# DUF503 Domain-Containing Protein and an Antibody Fv: A Case Study in Recognition

The target is a DUF503 domain-containing protein from a Gammaproteobacteria bacterium.

Target sequence: MHAESLQIDFHLPGCRSLKEKRRRLARLRDKFGRVTNMAVCESGQNDLYDRAQWTFLAIASSEKIVQKTIQEVCEWSAHTLDATIVRVHREHIA

Starting antibody, VH and VL, each numbered sequentially: VH: EVQLQQSGPELVKPGASVKMSCKASGYKFYQLFIHWNKQSHGKSLEWIGYIFPNVDLTGYNHKFKGKATLTVDKSSSTAYMDVRTLTSEDSAVYYCGRKVGISKQYWGQGTTLTVSS VL: DVLMTQTPLSLPVSLGDQASISCRSSQTLDDDFGEAFLEWYLQKPGQSPKLLIYKEKNRLSGVPDRFSGSGSGTDFTLKISRVEAEDLGVYYCFQMDVGTYTFGGGTKLEIK

The predicted pose of the binder on its target:
């Protein structure tokens, strides 16, 4: 069994309200909250309009599957969200 | 503001390799998803791949896998592309580019590679 | 791989004309949310490509409102309502999917 966490800090240029922040990032929870081998939560910077921190936990029977899952989160987030990745932290859990 | 400065033109012989560079200036290098594209004379663009140095991720167009290798030097904020086993088909202008979210892009000026016997 | 077919390859116009450029993909570009990851670029001679439209229909800041993108599924169109001299060059569509990114063949917008 393999598990890794991925923490991503986002910057949302020009975002001036929590409602707009939720709109820009809604696709993130919808995209990855349905993945059966992943847990997803907003984990920090909740009171800032133009910042967000999200944490993903991936678990699988193979390290390759965990690594692919982590890569998909990073690629999808970087290319589809109206937000910029400003920090990423990976941590081996198991 | 981000600027991407690419290395100068290269004239090389078939069978050789070339390593071209893309130096980023401006805010925080580790935020760079750096893409590379090829444009042969009079033809469309082809996507080669990307590198995201923050977590050592790369993605390649299968057409260029084994042909092109993407690396970075974080200390100098420079991305590199190595193209091996050159043929005349590799003669092109090569662009590096950075995407910042979905609404901002920055492109280097291009590096012209000429492969000639 | 997703193939991107642009038509026409060359589009001669007079200044002030409307121009319409078509891009067709070999498979749907719509995401799970009904939006397409399709971009439009303009490349002028001797220059790097410049992004005009992202996610099918969203103009970049500073791009004139005479540019508009439309379409869904496999068929996409870039329209220029009144062509100006600064609009001349080669237009490319570009699609993005995880692990696959493909440009169209280009459309040269030029004076008659």
């Amino acid at each position: 069994m393999h598990a890794e966490s991925l923490q991503i800090d986002f910057h949302l240029p020009g975002c001036r309200s929590l409602k707009e922040k939720r709109r820009r990032l809604a696709r993130l929870r919808d995209k990855f909250g349905r993945v059966t081998n992943m847990a997803v939560c907003e984990s920090g910077q909740n009171d800032l309009y133009d910042r967000a921190q999200w944490t993903f936990l991936a678990i699988a029977s193979s390290e390759k599957i965990v690594q692919k899952t982590i890569q998909e989160v990073c690629e999808w987030s970087a290319h589809t969200l109206d937000a910029t990745i400003v920090r990423v932290h990976r941590e081996h859990i198991a | 503001e981000v600027q991407l400065q690419q290395s100068g033109p290269e004239l090389v012989k078939p069978g050789a390799s070339v390593k071209m560079s893309c130096k980023a200036s401006g805010y925080k290098f580790y935020q760079l998803f750096i893409h590379w594209n090829k444009q042969s004379h009079g033809k469309s663009l082809e996507w080669i791949g990307y590198i995201f140095p923050n977590v050592d991720l790369t993605g390649y167009n299968h057409k260029f896998k084994g042909k092109a290798t993407l690396t970075v030097d974080k200390s100098s904020s420079t991305a590199y592309m190595d193209v091996r086993t050159l043929t005349s088909e590799d003669s092109a202008v090569y662009y590096c580019g950075r995407k910042v979210g979905i609404s901002k892009q920055y492109w280097g000026q291009g590096t012209t590679l000429t492969v000639s016997s | 791989d997703v193939l991107m077919t642009q038509t026409p390859l060359s589009l001669p116009v007079s200044l002030g004309d409307q121009a319409s450029i078509s891009c067709r993909s070999s498979q749907t570009l719509d995401d799970d949310f009904g939006e397409a990851f399709l971009e439009w670029y303009l490349q002028k001679p001797g220059q790097s490509p410049k992004l005009l439209i992202y996610k099918e229909k969203n103009r970049l800041s500073g791009v004139p409102d005479r540019f508009s993108g439309s379409g869904s599924g496999t068929d996409f169109t870039l329209k220029i309502s009144r062509v100006e001299a600064e609009d001349l060059g080669v237009y490319y569509c570009f699609q993005m999917d995880v692990g696959t990114y493909t440009f169209g063949g280009g459309t040269k917008l030029e004076i008659k």

Every structure and every binding outcome described here was computed, not measured.

## 1. VL E35->K/F37->D

This trial changed two CDR-L1 residues of the starting antibody, the first working design. Predicted affinity after VL E35->K/F37->D stood below that of the working design, which was kept. VL E35 had formed a salt bridge with target R27, and VL F37 had packed against target T80. The new K35 held no lasting contact, and D37 made only slight contact with H79. A likely reason is charge: lysine and R27 are both positive and should repel.

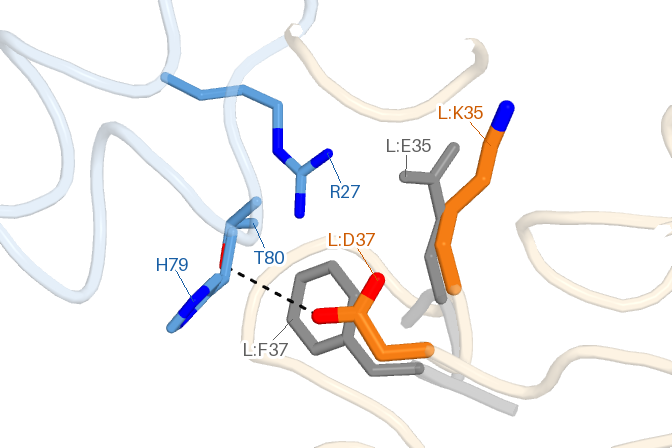
Close-up of VL E35->K and F37->D near target R27, H79 and T80, with the old side chains gray, the new ones orange and the target's residues blue. Here and below, any dashes link polar atoms that lie close in one sampled model; only those that persist from model to model count as bonds in the text.

## 2. VH N54->R/G101->P

One mutation fell in CDR-H2 and the other in CDR-H3. With VH N54->R/G101->P, the binder's engagement with the target was predicted to be severely impaired, and the working design stayed. N54 had lightly touched target R87 and V88, while G101 had brushed A78, L81, A83 and T84. The modelled complex was too uncertain for the new contacts to be read. Arginine near the positive R87 may have been unfavorable, and proline may have stiffened the loop, but the trial cannot separate the two.

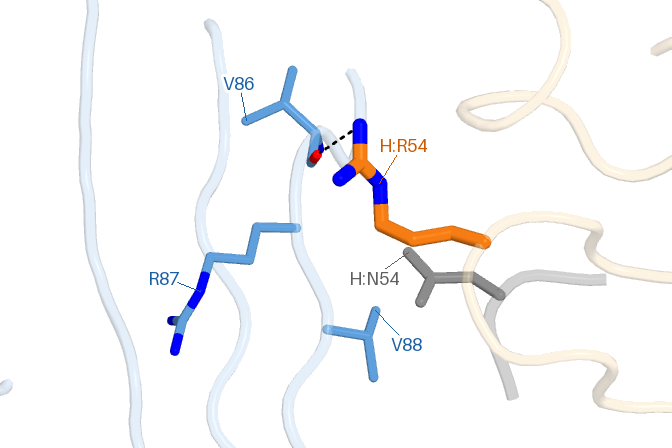
Close-up of VH N54->R near target V86, R87 and V88.

## 3. VH I102->V/VL F33->L

Here one hydrophobic residue replaced another in CDR-H3 and again in CDR-L1. The VH I102->V/VL F33->L variant showed essentially unchanged predicted binding, and the working design was retained. VH I102 had packed on target T80, L81 and D82; V102 kept only T80. VL F33 had packed on R27 and D30; L33 kept R27. Both sites stayed hydrophobic, which may be why the narrower contacts cost little.

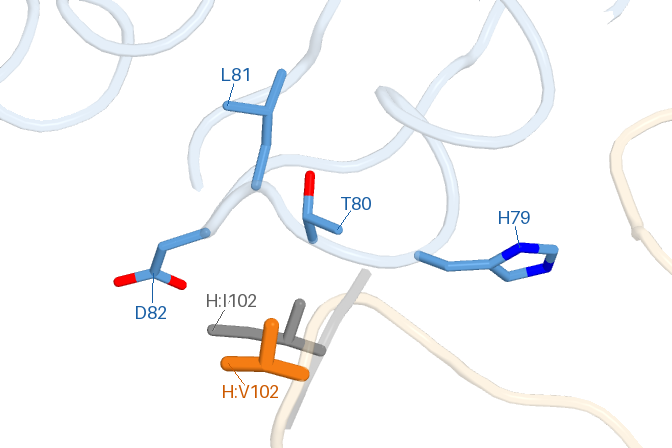
Close-up of VH I102->V near target H79, T80, L81 and D82.

## 4. VH F33->W/VL D31->Y

This pair altered CDR-H1 and CDR-L1. Predicted affinity after VH F33->W/VL D31->Y stood far below that of the working design, which remained in place. VH F33 had packed on target A78 and H79, and VL D31 had formed a salt bridge with R27. No dependable arrangement of the new complex emerged, so the fate of those contacts is unknown. Tryptophan may have been too bulky for its site, and tyrosine cannot replace aspartate's negative charge; either could have contributed.

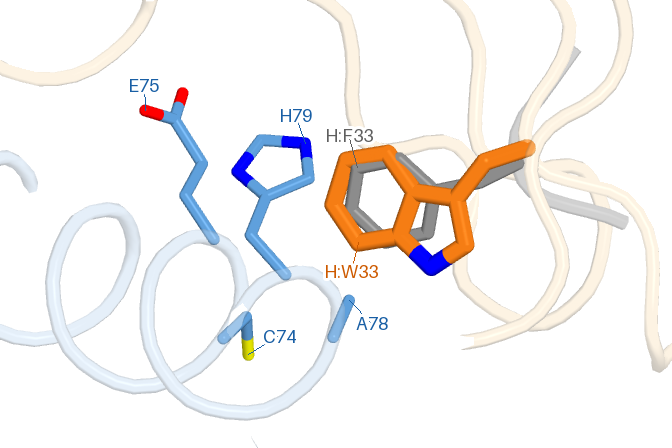
Close-up of VH F33->W near target C74, E75, A78 and H79.

## 5. VH L57->F/G101->N

The mutations lay in CDR-H2 and CDR-H3. With VH L57->F/G101->N, engagement with the target was predicted to be greatly enhanced, and the pair was carried forward into a new working design. L57 had packed on target Q71 and C74; F57 also reached I70 and R90. G101 had made only glancing contacts, whereas N101 hydrogen-bonded to T84. Elsewhere, the side chain of VH Q31 gained a hydrogen bond to the backbone of V86, and I102 gained a backbone-to-backbone one with L81. The larger aromatic surface and the new polar group both plausibly helped, but their shares are unknown.

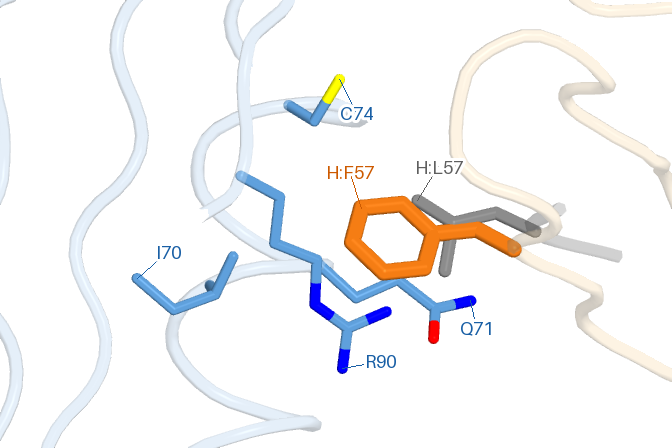
Close-up of VH L57->F near target I70, Q71, C74 and R90.

## 6. VH Y50->F/N54->R

Both mutations were in CDR-H2. The VH Y50->F/N54->R variant showed far poorer predicted binding, so neither was adopted. Y50 had hydrogen-bonded to target Q71 and E75 while packing on E75. F50 kept the packing but, lacking a hydroxyl, lost the hydrogen bonds. Position 54 touched V88 only lightly before and after. Contacts from VH Q31, V100 and I102 also weakened. The missing hydroxyl is a reasonable suspect, though R54 may have contributed.

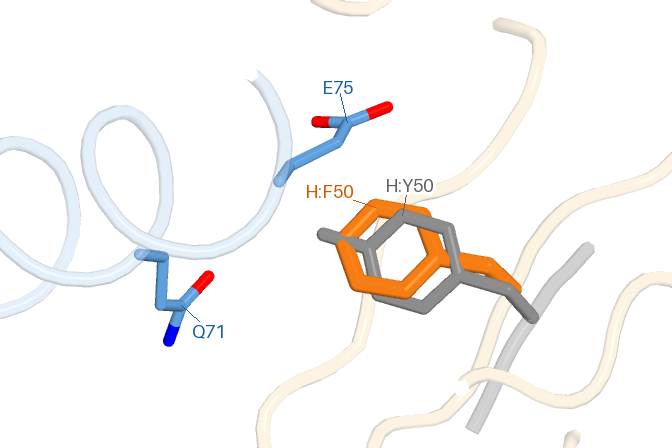
Close-up of VH Y50->F near target Q71 and E75.

## 7. VH Y50->D/VL E35->L

CDR-H2 and CDR-L1 changed together. Predicted affinity after VH Y50->D/VL E35->L stood far below that of the working design, which was left as it was. The original Y50 bonded with target Q71 and E75, and VL E35 formed a salt bridge with R27. The altered complex could not be placed reliably, so its contacts say nothing. On charge alone, D50 would sit poorly beside the negative E75, and L35 could not pair with R27.

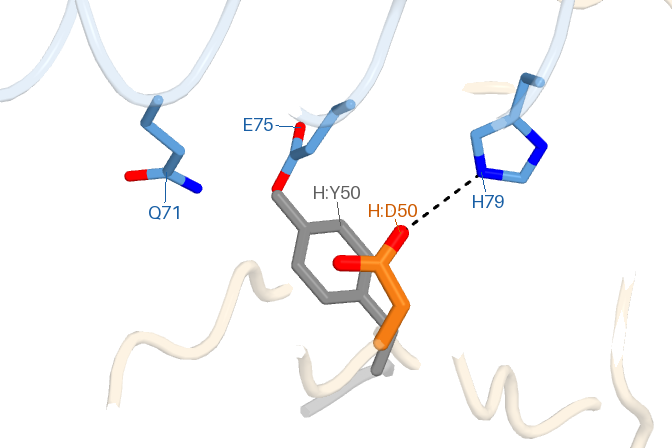
Close-up of VH Y50->D near target Q71, E75 and H79.

## 8. VL F37->W/Y101->L

These mutations were in CDR-L1 and CDR-L3. With VL F37->W/Y101->L, engagement with the target was predicted to be severely impaired, and the working design did not change. W37 still packed on target T80, as F37 had. Y101 had hydrogen-bonded to E75, but L101 held no lasting contact. Leucine cannot form that side-chain hydrogen bond, which may explain part of the loss; the bulk of W37 cannot be excluded.

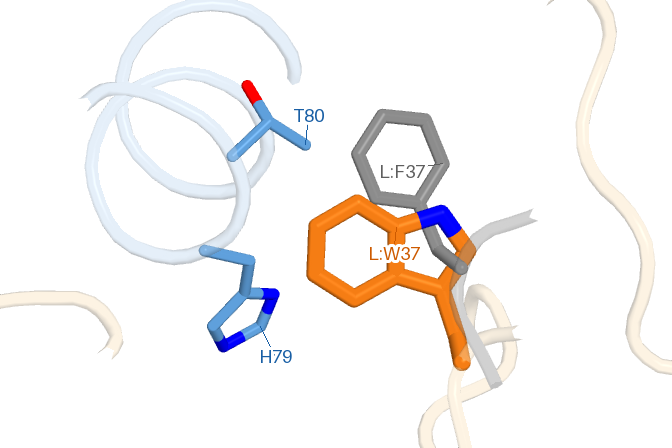
Close-up of VL F37->W near target H79 and T80.

## 9. VH Q31->I/F57->Y

This trial returned to CDR-H1 and CDR-H2. The VH Q31->I/F57->Y variant showed roughly unchanged predicted binding, and the working design was kept. Q31 had packed on target V86 and bonded to its backbone; I31 kept only the packing. Y57 still packed on Q71, C74 and R90 but no longer on I70. Retained hydrophobic and aromatic contact may have offset what was lost.

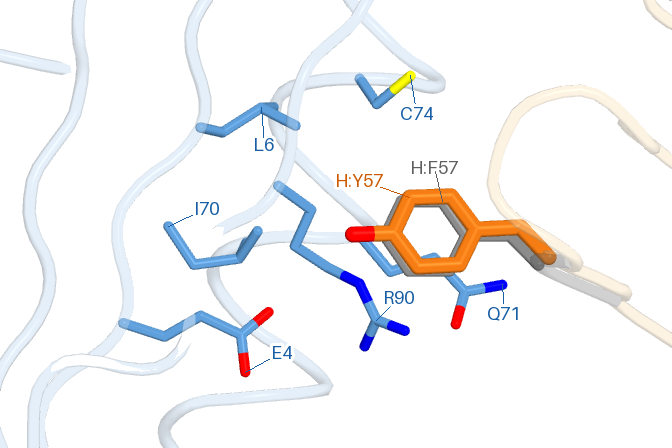
Close-up of VH F57->Y near target E4, L6, I70, Q71, C74 and R90.

## 10. VH Y50->V/T58->V

Two CDR-H2 residues became valine. Predicted affinity after VH Y50->V/T58->V stood far below that of the working design, which was retained. V50 lost Y50's hydrogen bonds to target Q71 and E75 and barely met E75. The backbone hydrogen bond from position 58 to Q71 also disappeared, and F57 lost its packing on I70, C74 and R90. V55 gained a backbone hydrogen bond to R90. Valine's small, nonpolar side chain cannot replace tyrosine's ring and hydroxyl, a probable part of the loss.

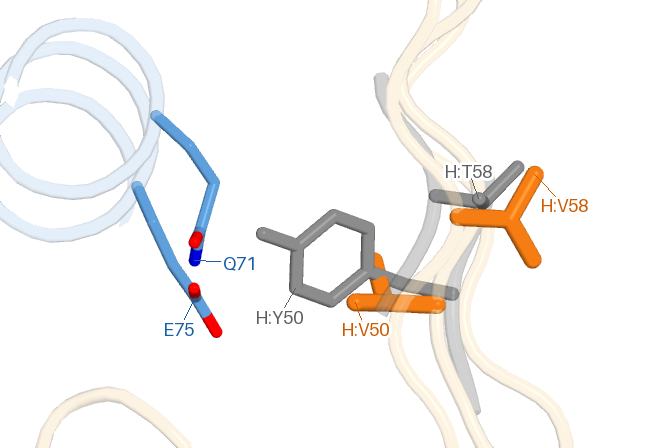
Close-up of VH Y50->V and T58->V near target Q71 and E75.

## 11. VH V55->F/VL D97->K

The mutations fell in CDR-H2 and CDR-L3. With VH V55->F/VL D97->K, engagement with the target was predicted to be enhanced, and both became part of the working design. V55 had packed on target V88; F55 extended to L6, C74 and R90 as well. VL position 97 had no lasting contact before or after. VH N54 gained packing on V88, while F57 lost C74. The broader hydrophobic surface of F55 is the likelier source of the gain, although D97->K was not tested alone.

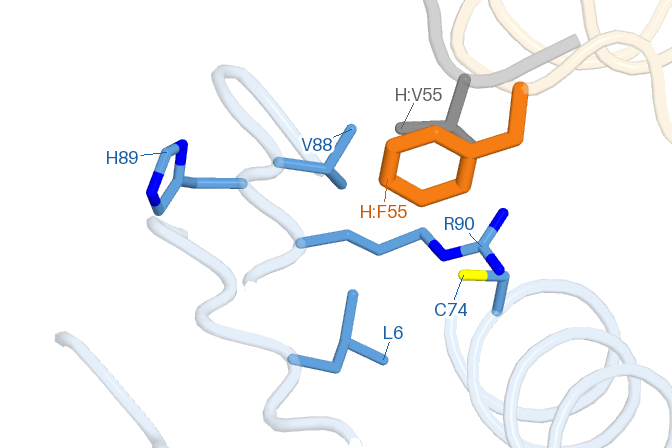
Close-up of VH V55->F near target L6, C74, V88, H89 and R90.

## 12. VH F55->Y/VL F37->W

CDR-H2 and CDR-L1 were altered. The VH F55->Y/VL F37->W variant showed far poorer predicted binding, and the working design stood. Y55 hydrogen-bonded through its side chain to the backbone of target V88 and R90, but lost F55's packing on L6 and C74. W37 still packed on T80. VL F33 gained K31, while VH F52, N54 and I102 each lost some packing. A polar hydroxyl may suit this hydrophobic patch poorly, yet the contacts do not fully explain so large a drop.

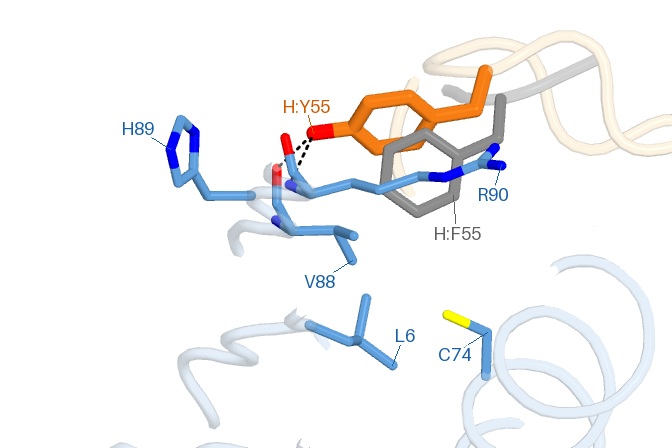
Close-up of VH F55->Y near target L6, C74, V88, H89 and R90.

## 13. VH Q31->F/VL F37->Y

This trial changed CDR-H1 and CDR-L1. Predicted affinity after VH Q31->F/VL F37->Y stood above that of the working design, and the pair was carried forward. Q31 no longer had a lasting contact in that design, whereas F31 packed on target I85, V86 and R87. Y37 kept T80 and added a hydrogen bond to W76. VL F33 and G99 gained backbone hydrogen bonds to R27 and E75, and V98 packed on E72; Y101 lost its packing on H79. An added aromatic ring and an added hydroxyl are both plausible contributors.

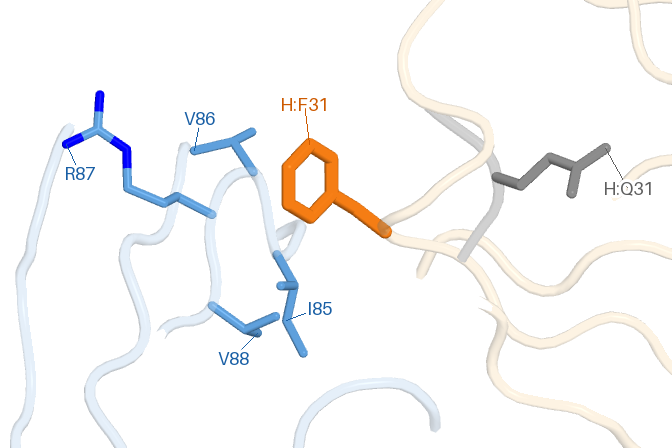
Close-up of VH Q31->F near target I85, V86, R87 and V88, with the old binder laid onto the new pose.

## 14. VL F33->L/L60->A

The mutations were in CDR-L1 and CDR-L2. With VL F33->L/L60->A, engagement with the target was predicted to be impaired, so the working design was kept. F33 had packed on target R27, D30, K31 and W76; L33 reached only R27 and D30 and lost the backbone hydrogen bond to R27. Position 60 had no lasting contact either way. Y37 lost its bond to W76, and V98 its packing on E72 and E75. Leucine's lack of an aromatic ring may matter here.

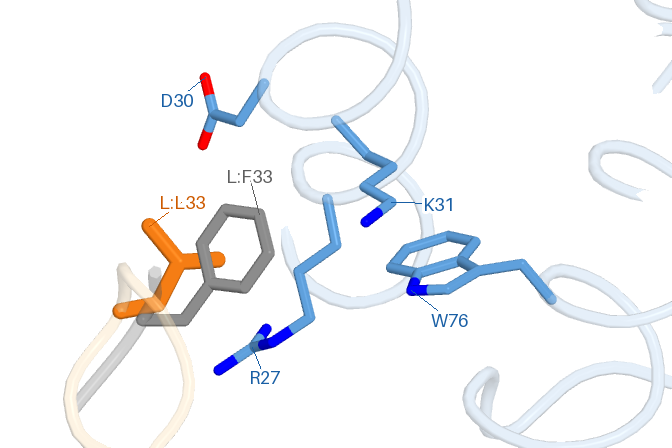
Close-up of VL F33->L near target R27, D30, K31 and W76.

## 15. VL F33->M/G99->T

CDR-L1 and CDR-L3 changed. The VL F33->M/G99->T variant showed poorer predicted binding and was not adopted. M33 kept packing on target R27 and D30 but lost K31, W76 and the backbone hydrogen bond to R27. T99 still hydrogen-bonded to E75, now through its side chain. V98 lost its packing on E72, E75 and W76. Methionine, like leucine, lacks a ring, though T99 may also have disturbed the loop.

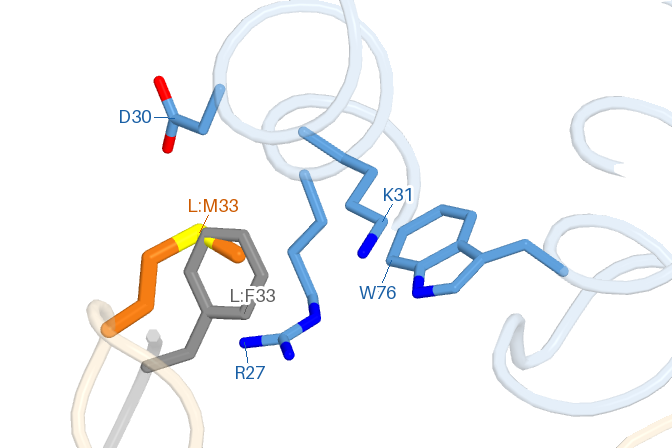
Close-up of VL F33->M near target R27, D30, K31 and W76.

## 16. VH F31->Y/K99->R

One aromatic residue and one positive residue were exchanged for close relatives. Predicted affinity after VH F31->Y/K99->R stood about level with that of the working design, which was retained. Y31 kept packing on target I85, V86 and R87 and added V88. R99 packed on H79, as K99 had. Preserved aromaticity and charge fit the result.

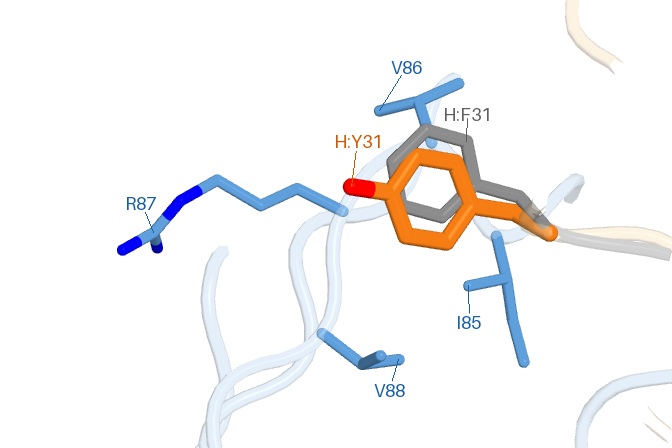
Close-up of VH F31->Y near target I85, V86, R87 and V88.

## 17. VH N54->E/K99->R

These mutations were in CDR-H2 and CDR-H3. With VH N54->E/K99->R, engagement with the target was predicted to be broadly preserved, and the working design did not change. E54 packed on target V88 as N54 had, and R99 again kept H79. VH F52 lost its packing on C74, apparently at little cost.

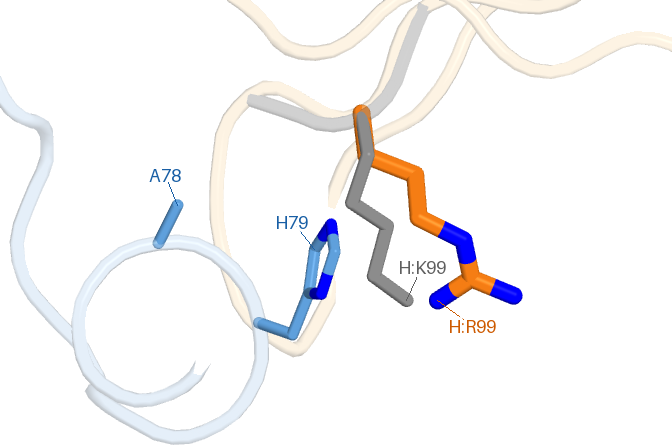
Close-up of VH K99->R near target A78 and H79.

## 18. VL E35->Q/G99->A

The mutations lay in CDR-L1 and CDR-L3. The VL E35->Q/G99->A variant showed poorer predicted binding, and the working design was kept. Q35 hydrogen-bonded to and packed on target R27, but, being neutral, could not form E35's salt bridge. A99 barely met E75, losing G99's backbone hydrogen bond. F33, Y37 and V98 also lost contacts. The missing charge is a plausible cause, not an isolated one.

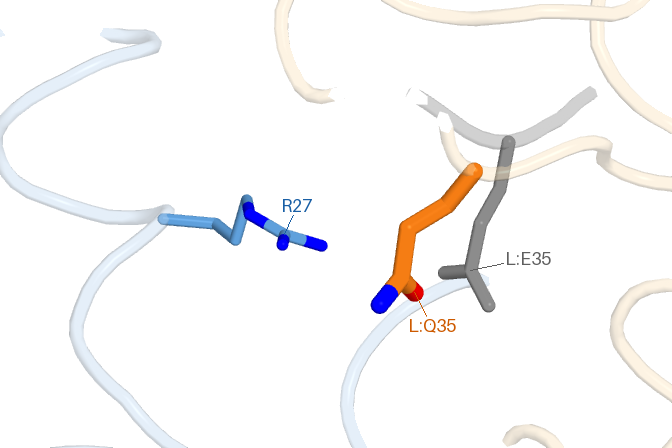
Close-up of VL E35->Q near target R27.

## The Final Design

The best predicted design was the one formed in Trial 13. It combined VH Q31->F, V55->F, L57->F and G101->N with VL F37->Y and D97->K, and was predicted to bind far better than the starting antibody.

Final antibody, VH and VL: VH: EVQLQQSGPELVKPGASVKMSCKASGYKFYFLFIHWNKQSHGKSLEWIGYIFPNFDFTGYNHKFKGKATLTVDKSSSTAYMDVRTLTSEDSAVYYCGRKVNISKQYWGQGTTLTVSS VL: DVLMTQTPLSLPVSLGDQASISCRSSQTLDDDFGEAYLEWYLQKPGQSPKLLIYKEKNRLSGVPDRFSGSGSGTDFTLKISRVEAEDLGVYYCFQMKVGTYTFGGGTKLEIK

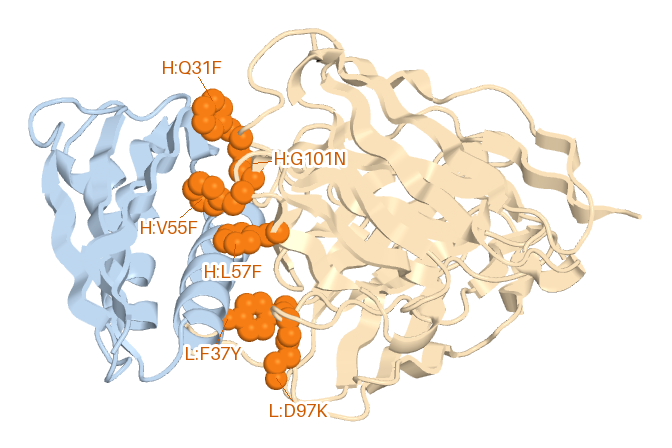
The whole final complex, with the target pale blue, the binder pale orange and the side chains that differ from the start shown as orange spheres.

## What This Target Wants from a Binder

The predictions favor a VH with broad aromatic surface over the target's strand and neighboring helix. Positions 31 and 57 accept phenylalanine or tyrosine; position 55 favors phenylalanine, with tyrosine doubtful because it was tested beside another mutation. Y50 appears to need both its ring and its hydroxyl against Q71 and E75: phenylalanine, aspartate and valine all accompanied large predicted losses. N101 suits T84, while position 99 tolerates either lysine or arginine. At position 54, asparagine or glutamate looks safer than arginine.

In VL, position 35 favors glutamate's negative charge opposite R27; lysine, leucine and glutamine all coincided with losses. Position 37 favors tyrosine, and tryptophan or aspartate is best avoided. F33 seems preferable to leucine or methionine in the final setting, although leucine was tolerated earlier. G99 and Y101 are best kept for their contacts with E75. Because every trial paired mutations, these preferences remain predictions to be tested one position at a time.